The target is a DUF6504 domain-containing protein from Sulfobacillus, possibly a single domain of it. The site considered here combines several strands, their neighbouring loops and a helical segment, with a mix of aromatic and charged side chains.

Target sequence: MDFYSELEDQSKSLVKVELKDRVPYRFWWHGQFHKIIRIIDYWRDVSEWWRGEPELWFWRVLTENQGVYELVCYPQSNQWWIYRVYD

The binder is a nanobody, starting from this sequence: QVQLVESGGGLVQPGGSLRLSCAASGFSSDDASLYTLGWFRQAPGQGLEAVAAIAGSGERAYYADSVKGRFTISRDNSKNTLYLQMNSLRAEDTAVYYCAAIRAGGPLGIGYWEYWGQGTLVTVSS

Computed backbone of the complex, before any changes:
């Protein structure tokens, strides 16, 4: 019960993410929309993955202006954060 | 229509090694990175048990406790192929091993996996 608490406590702000066919399509961050053109990677953080335990879902995405971002989602509440920004 | 075909099963003695392969096809317009691939197994008279799973890029893997340190899952997205390297095999590893796939946007629980191979038998016997 520590990973979720850390996400909630540490310098995180929610982002609005729009989905298309259950995949992130664009997100609003720092005053502008970022259109996603490619999913570079997708992974989950879960301790007993075979039992359907609560998960965090991570998406590494490429945007139209060639930015690379990692988004993280708590799917039960559809809350999203920026996990990492690449330069 | 994703299709999965396993190979590499066989008879091996305890302490031995075996490498399973799974040829995946039918991803259509989806990037392979949208699919998590995994191995499940079923021993005689037992239910289906999760073994290992690997995220889209191949950088992140998940293992059942019973196989950690002995089995290694990997994938080669240029060949759409999934592998399971099984070392230090034990009699309790005897099972039919199934390759499986699930598209992003769903949970990893065993009942959510969408596509399944026909299985390959691994027998560990002295």
């Amino acid at each position: 019960m520590d990973f979720y608490s850390e996400l909630e406590d540490q310098s995180k702000s929610l982002v609005k993410v729009e989905l298309k066919d259950r995949v992130p399509y664009r997100f609003w961050w720092h005053g502008q929309f970022h259109k996603i053109i490619r999913i570079i990677d997708y992974w989950r953080d879960v301790s007993e993955w075979w039992r359907g335990e609560p998960e965090l879902w991570f998406w590494r995405v490429l945007t139209e202006n060639q930015g690379v971002y990692e988004l993280v989602c708590y799917p039960q509440s559809n809350q999203w954060w920026i996990y990492r920004v690449y330069d | 229509q994703v299709q999965l075909v396993e190979s590499g099963g066989g008879l091996v003695q305890p302490g031995g090694s075996l490498r399973l392969s799974c040829a995946a096809s039918g991803f259509s317009s989806d990037d392979a990175s949208l699919y998590t691939l995994g191995w499940f197994r079923q021993a005689p008279g037992q239910g289906l048990e999760a073994v290992a799973a690997i995220a889209g890029s191949g950088e992140r893997a998940y293992y059942a406790d019973s196989v950690k340190g002995r089995f290694t899952i990997s994938r080669d997205n240029s060949k759409n192929t999934l592998y399971l390297q099984m070392n230090s095999l034990r009699a309790e590893d005897t099972a039919v091993y199934y390759c499986a796939a699930i598209r992003a946007g769903g949970p990893l629980g065993i009942g959510y996996w969408e596509y399944w191979g026909q299985g390959t038998l691994v027998t560990v016997s002295s």

Residues are numbered sequentially along each chain, not by an antibody scheme. All structures and binding effects are computed, and none is measured experimentally. The starting design has no reliably predicted position on the target.

S33R, in CDR1, is a poorer predicted binder than the start. Neither the serine nor the arginine version docks convincingly, so contacts cannot explain the difference, and S33 stays.

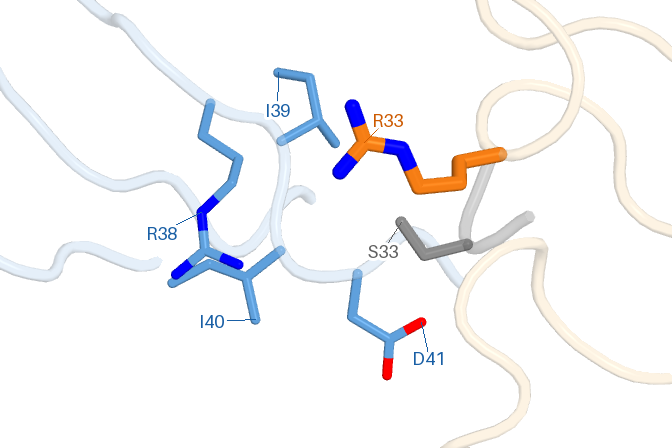
S33R is shown near target R38, I39, I40 and D41, with the old side chain gray, the new one orange and target residues blue. Throughout, dashed lines are the polar contacts of just the one model drawn; a bond that most other predictions lack is treated as absent in the text.

I102V/R103W, in CDR3, comes out ahead in the prediction and becomes the best design so far. The nanobody now takes a defined position, with W103 lying against target R22 and V23 and hydrogen bonding to the R22 backbone. An indole plausibly suits this patch better than a positive charge beside the target's arginine. V102 makes no consistent contact.

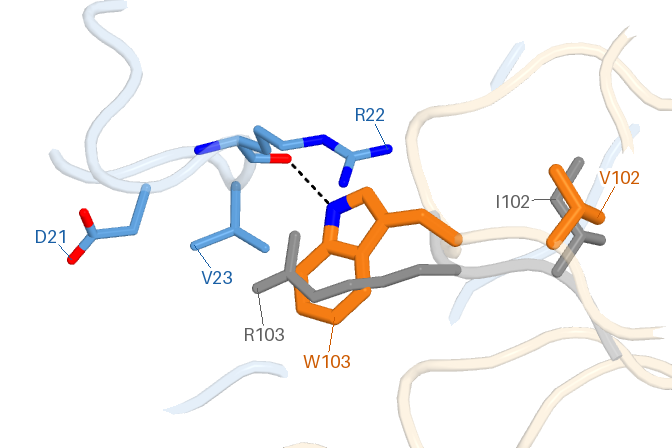
I102V/R103W is shown with target D21, R22 and V23.

With W103R, predicted affinity falls sharply. The packing and backbone hydrogen bond at target R22 disappear along with any reliable docking. Because V102 is still present, this reversal shows that valine alone is not enough, and the tryptophan is retained.

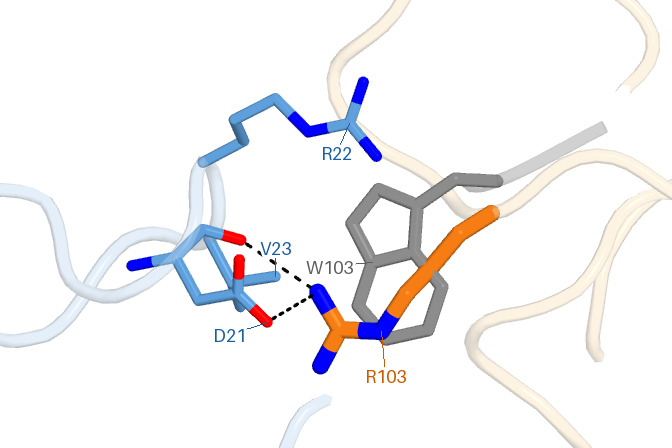
W103R is shown beside target D21, R22 and V23.

G106S, in CDR3, is expected to enhance affinity and is carried forward. Serine keeps the backbone hydrogen bond to target R44 and adds a bond to R22, while binder W103 now bonds to the backbone of target D21. Binder S33 and Y35 lose backbone bonds to target Y42, and binder D65 moves away from the like charge of target E48. The gain may reflect this wider adjustment as much as the new hydroxyl.

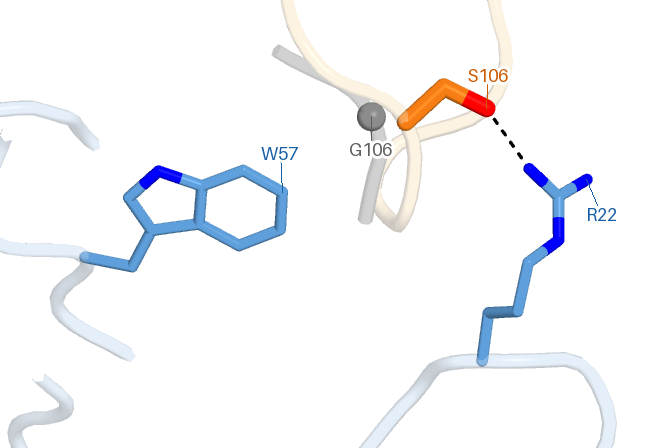
G106S is shown with target R22 and W57.

R60K, in CDR2, leaves predicted binding essentially unchanged, so arginine stays. Lysine still rests against target W43, but gives up both a salt bridge to target D41 and an unfavourable approach to the target's own R60. The two effects may cancel.

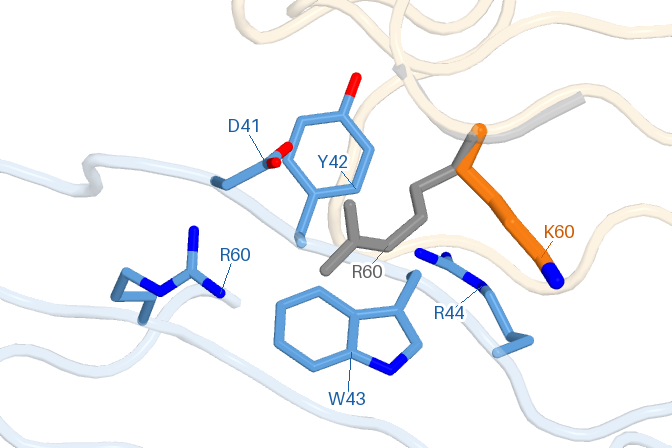
Binder R60K is shown among target D41, W43 and R60.

P107M, in CDR3, comes out behind in the prediction and is dropped. Methionine keeps proline's contact with target W57 and also reaches E55, so lost packing is not the explanation. Proline's restraint on the loop may be worth more than the extra reach.

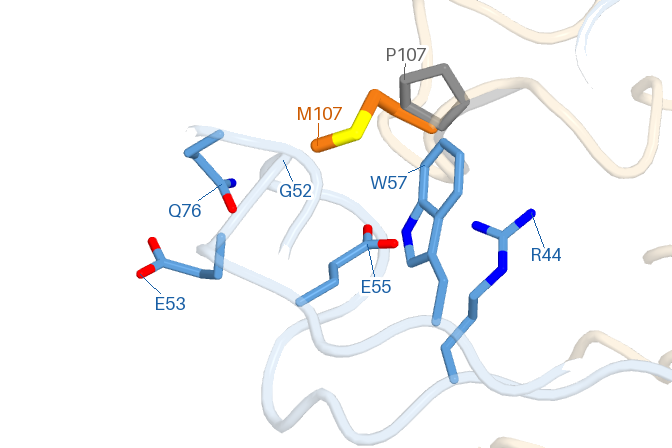
P107M is shown with nearby target residues, including R44, E55 and W57.

W103R/S106R greatly reduces predicted binding. The nanobody no longer docks reliably, losing the contacts these positions made with target D21, R22 and V23. Two arginines near R22 could be repelled, but W103R was already very damaging alone, so the effect of S106R is unknown.

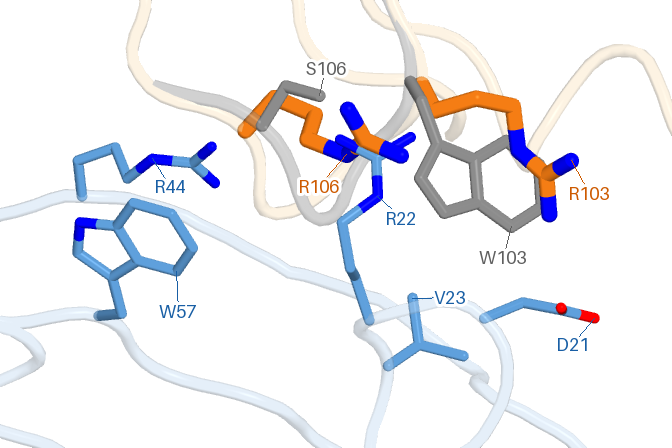
W103R/S106R is overlaid on the earlier design's pose, near target D21, R22, V23, R44 and W57.

Y62I/G105D, spanning CDR2 and CDR3, is a far poorer predicted binder, with no dependable placement. Y62 had hydrogen bonded to the backbone of target R44 and leaned on W49, and isoleucine cannot form that side-chain bond. G105 had just grazed target R22, V23, W57 and W59, where aspartate might be crowded or partly buried. Either mutation could be responsible.

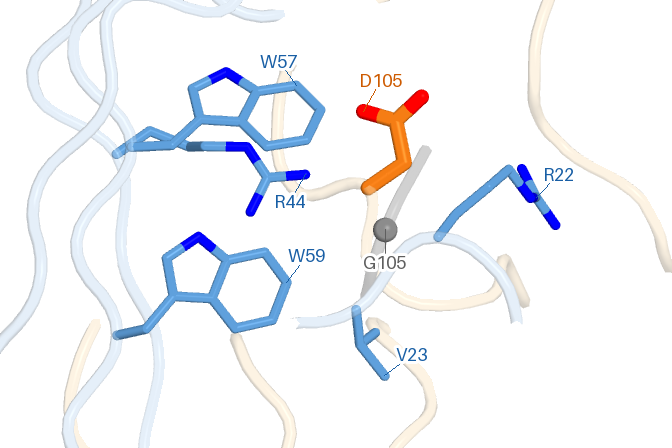
G105D is overlaid on the earlier design's pose, among target R22, V23, R44, W57 and W59.

Predicted affinity falls with A53L/S106V. In CDR2, leucine touches target W49 as alanine did. Valine preserves the backbone bond to target R44 but has no hydroxyl for R22. Elsewhere, binder Y63 and I110 lose backbone bonds to target W49 and W50, and binder E114 loses its salt bridge to R22. Added bulk at either position may shift the interface.

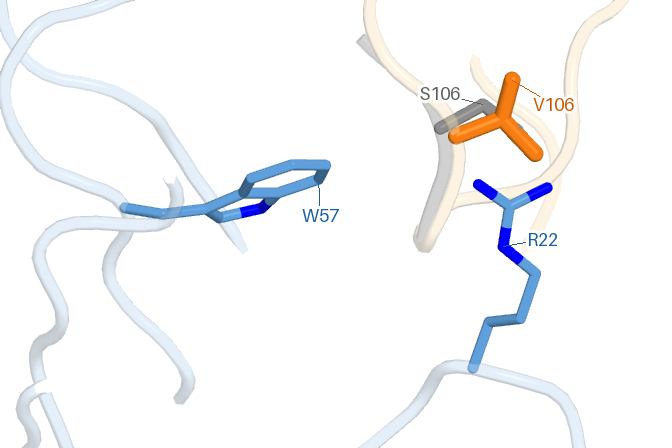
S106V is shown beside target R22 and W57.

A53W/A104Q/I110F comes out far behind in the prediction, and no clear binding mode survives. Before, A53 met target W49, A104 fitted against Y42 and W59 while bonding through its backbone to R44, and I110 paired backbones with W50. All three side chains grow, which suggests crowding, though the variant does not show where.

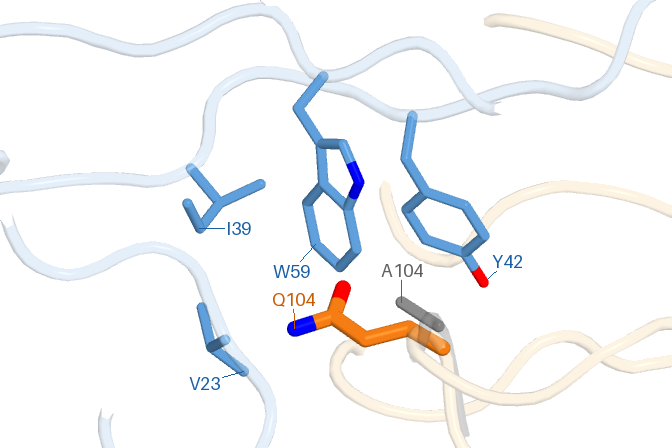
A104Q is shown with target V23, I39, Y42 and W59.

L34F, in CDR1, is expected to reduce affinity substantially. Both side chains contact target I39, so the contacts do not explain the loss, although the rigid ring may fit less well than leucine. The best design so far remains I102V/R103W/G106S.

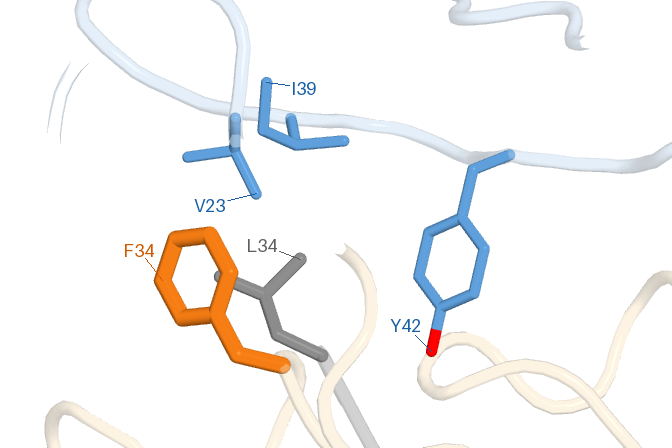
L34F is shown near target V23, I39 and Y42.

Predicted affinity rises with A55M, in CDR2, and the mutation is kept. Alanine reached only target Y42, whereas methionine lies against both Y42 and W43. Its flexible, nonpolar chain probably adapts well to this aromatic stretch. Binder Y62 also gains contact with target V46, and binder L108 with target R44.

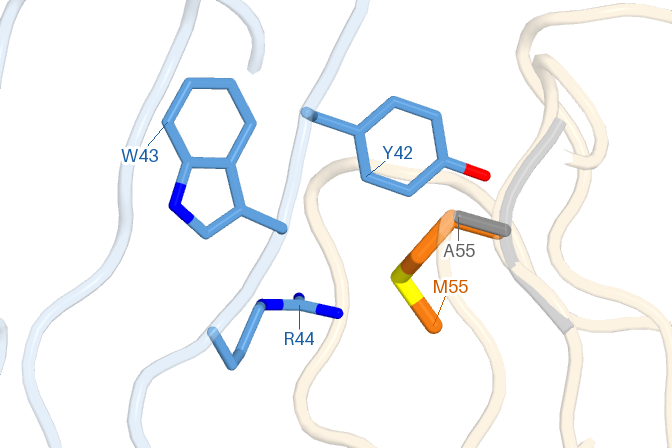
A55M is shown against target Y42, W43 and R44.

S57R/Y62F/L108F strongly reduces predicted binding and leaves the docking uncertain. It removes the serine that hydrogen bonded to target D41 and the tyrosine hydroxyl that bonded to the R44 backbone, and it enlarges a CDR3 leucine seated against target R44 and W49. Lost hydrogen bonds and crowding are both plausible, but their shares cannot be separated.

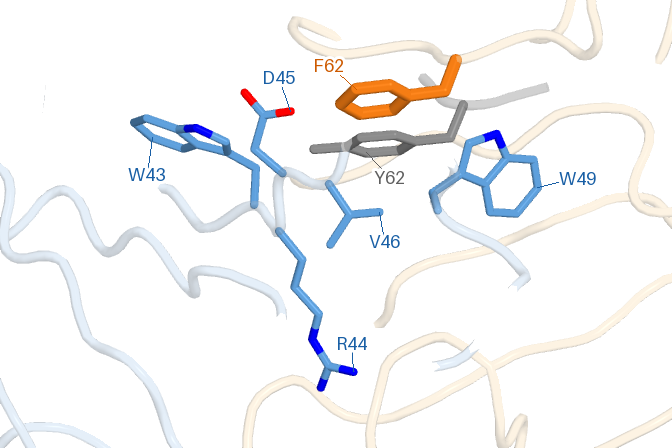
Y62F is shown with target W43, R44, D45, V46 and W49.

S29E/E59S/S106G is a better predicted binder and becomes the best design so far. In CDR2, E59 had only brushed target D41, and serine replaces that pairing of acids with a hydrogen bond. E29, in CDR1, has no persistent contact. G106 gives up the bond to target R22 but keeps its backbone bond to R44, so the serine there is dispensable in this combination. E59S offers the clearest chemical explanation, but no variant isolates it.

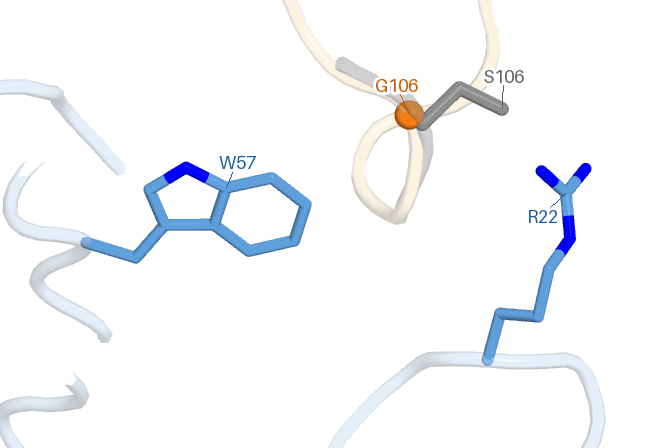
S106G is shown near target R22 and W57.

With M55W, predicted affinity falls steeply, and methionine stays. Tryptophan touches target R44 as well as Y42 and W43, and new contacts form elsewhere with D41, Y42 and W49. However, binder P107 leaves target W57, and binder L108 loses both its packing and its backbone bond with target E55. The large ring seems to win local contact at the cost of unseating CDR3.

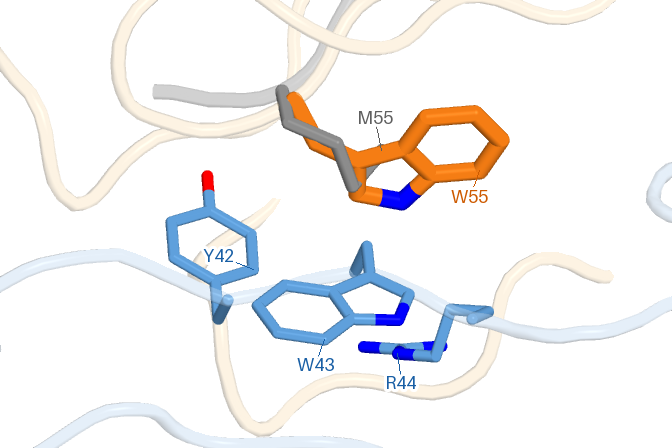
M55W is shown against target Y42, W43 and R44.

S59D/Y62L/L108I comes out behind in the prediction. Aspartate loses the hydrogen bond to target D41, perhaps through charge repulsion. L62 still touches target W49 but cannot bond to the R44 backbone. I108 keeps its backbone bond to target E55 without packing against it, and binder G109 loses its backbone pairing with target W49. Any of these losses could contribute.

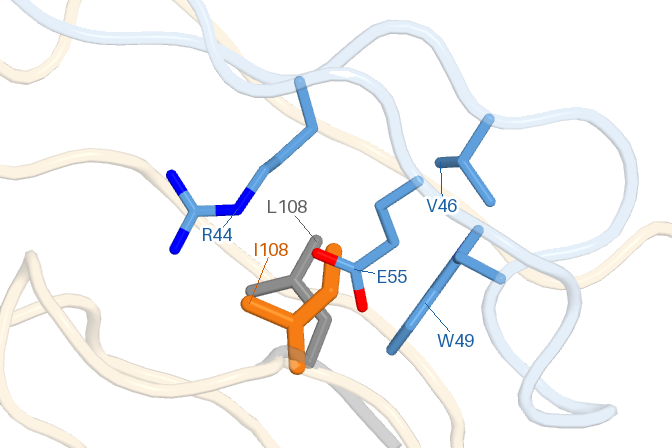
L108I is shown among target R44, V46, W49 and E55.

A53V/R60S is a much poorer predicted binder. Valine still meets target W49, but serine hardly reaches W43, which arginine had covered. Binder M55 also loses W43, and binder L108 loses its bond to target E55, while binder D65 moves clear of target E48. Uncovering W43 is a plausible cause, though extra bulk at position 53 may share the blame.

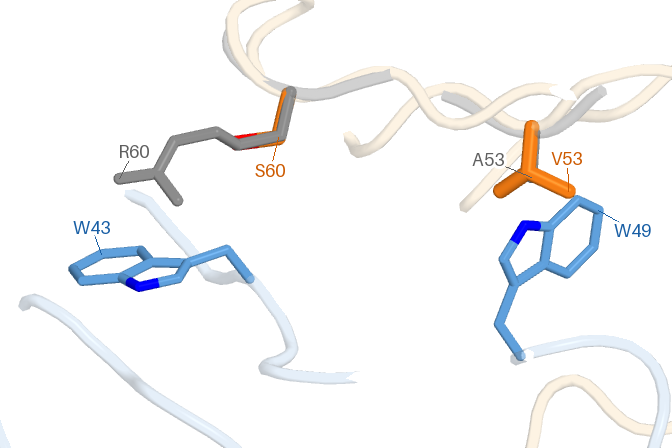
A53V/R60S is shown with target W43 and W49.

The best design overall is S29E/A55M/E59S/I102V/R103W, with position 106 back at glycine. It is a far better predicted binder than the start, and its interface is modelled with confidence.

Final sequence: QVQLVESGGGLVQPGGSLRLSCAASGFSEDDASLYTLGWFRQAPGQGLEAVAAIMGSGSRAYYADSVKGRFTISRDNSKNTLYLQMNSLRAEDTAVYYCAAVWAGGPLGIGYWEYWGQGTLVTVSS

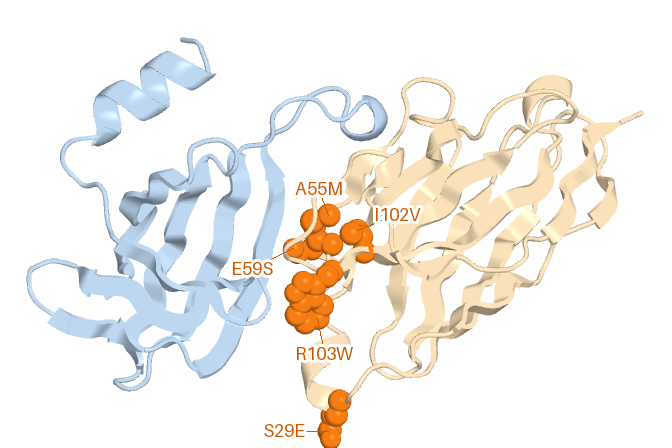
The final complex is shown with the target pale blue, the binder pale orange and side chains that differ from the start as orange spheres.

The predictions favor tryptophan at binder position 103, against target R22 and V23, and a flexible nonpolar residue such as methionine at 55, across target Y42 and W43. Binder position 60 does well with a long side chain over W43, either arginine or lysine. Target D41 is met by small hydrogen-bond donors, the serines at 57 and 59. Binder Y62 links the target's R44 backbone to W49, while L108 rests on R44, W49 and E55. The evidence for positions 57, 59, 62 and 108 comes only from combined mutations.

Much of the remaining modelled interface depends on CDR3 backbone bonds, from A104 and G106 to target R44 and from residues 108 to 110 to target E55, W49 and W50. The predictions favor keeping that loop seated, with proline at 107, glycine or serine at 106 and, less certainly, small residues at 53, 104 and 105. They argue against arginine at 103, phenylalanine in place of L34 beside target I39, and tryptophan at 55, where added contact comes with losses along CDR3.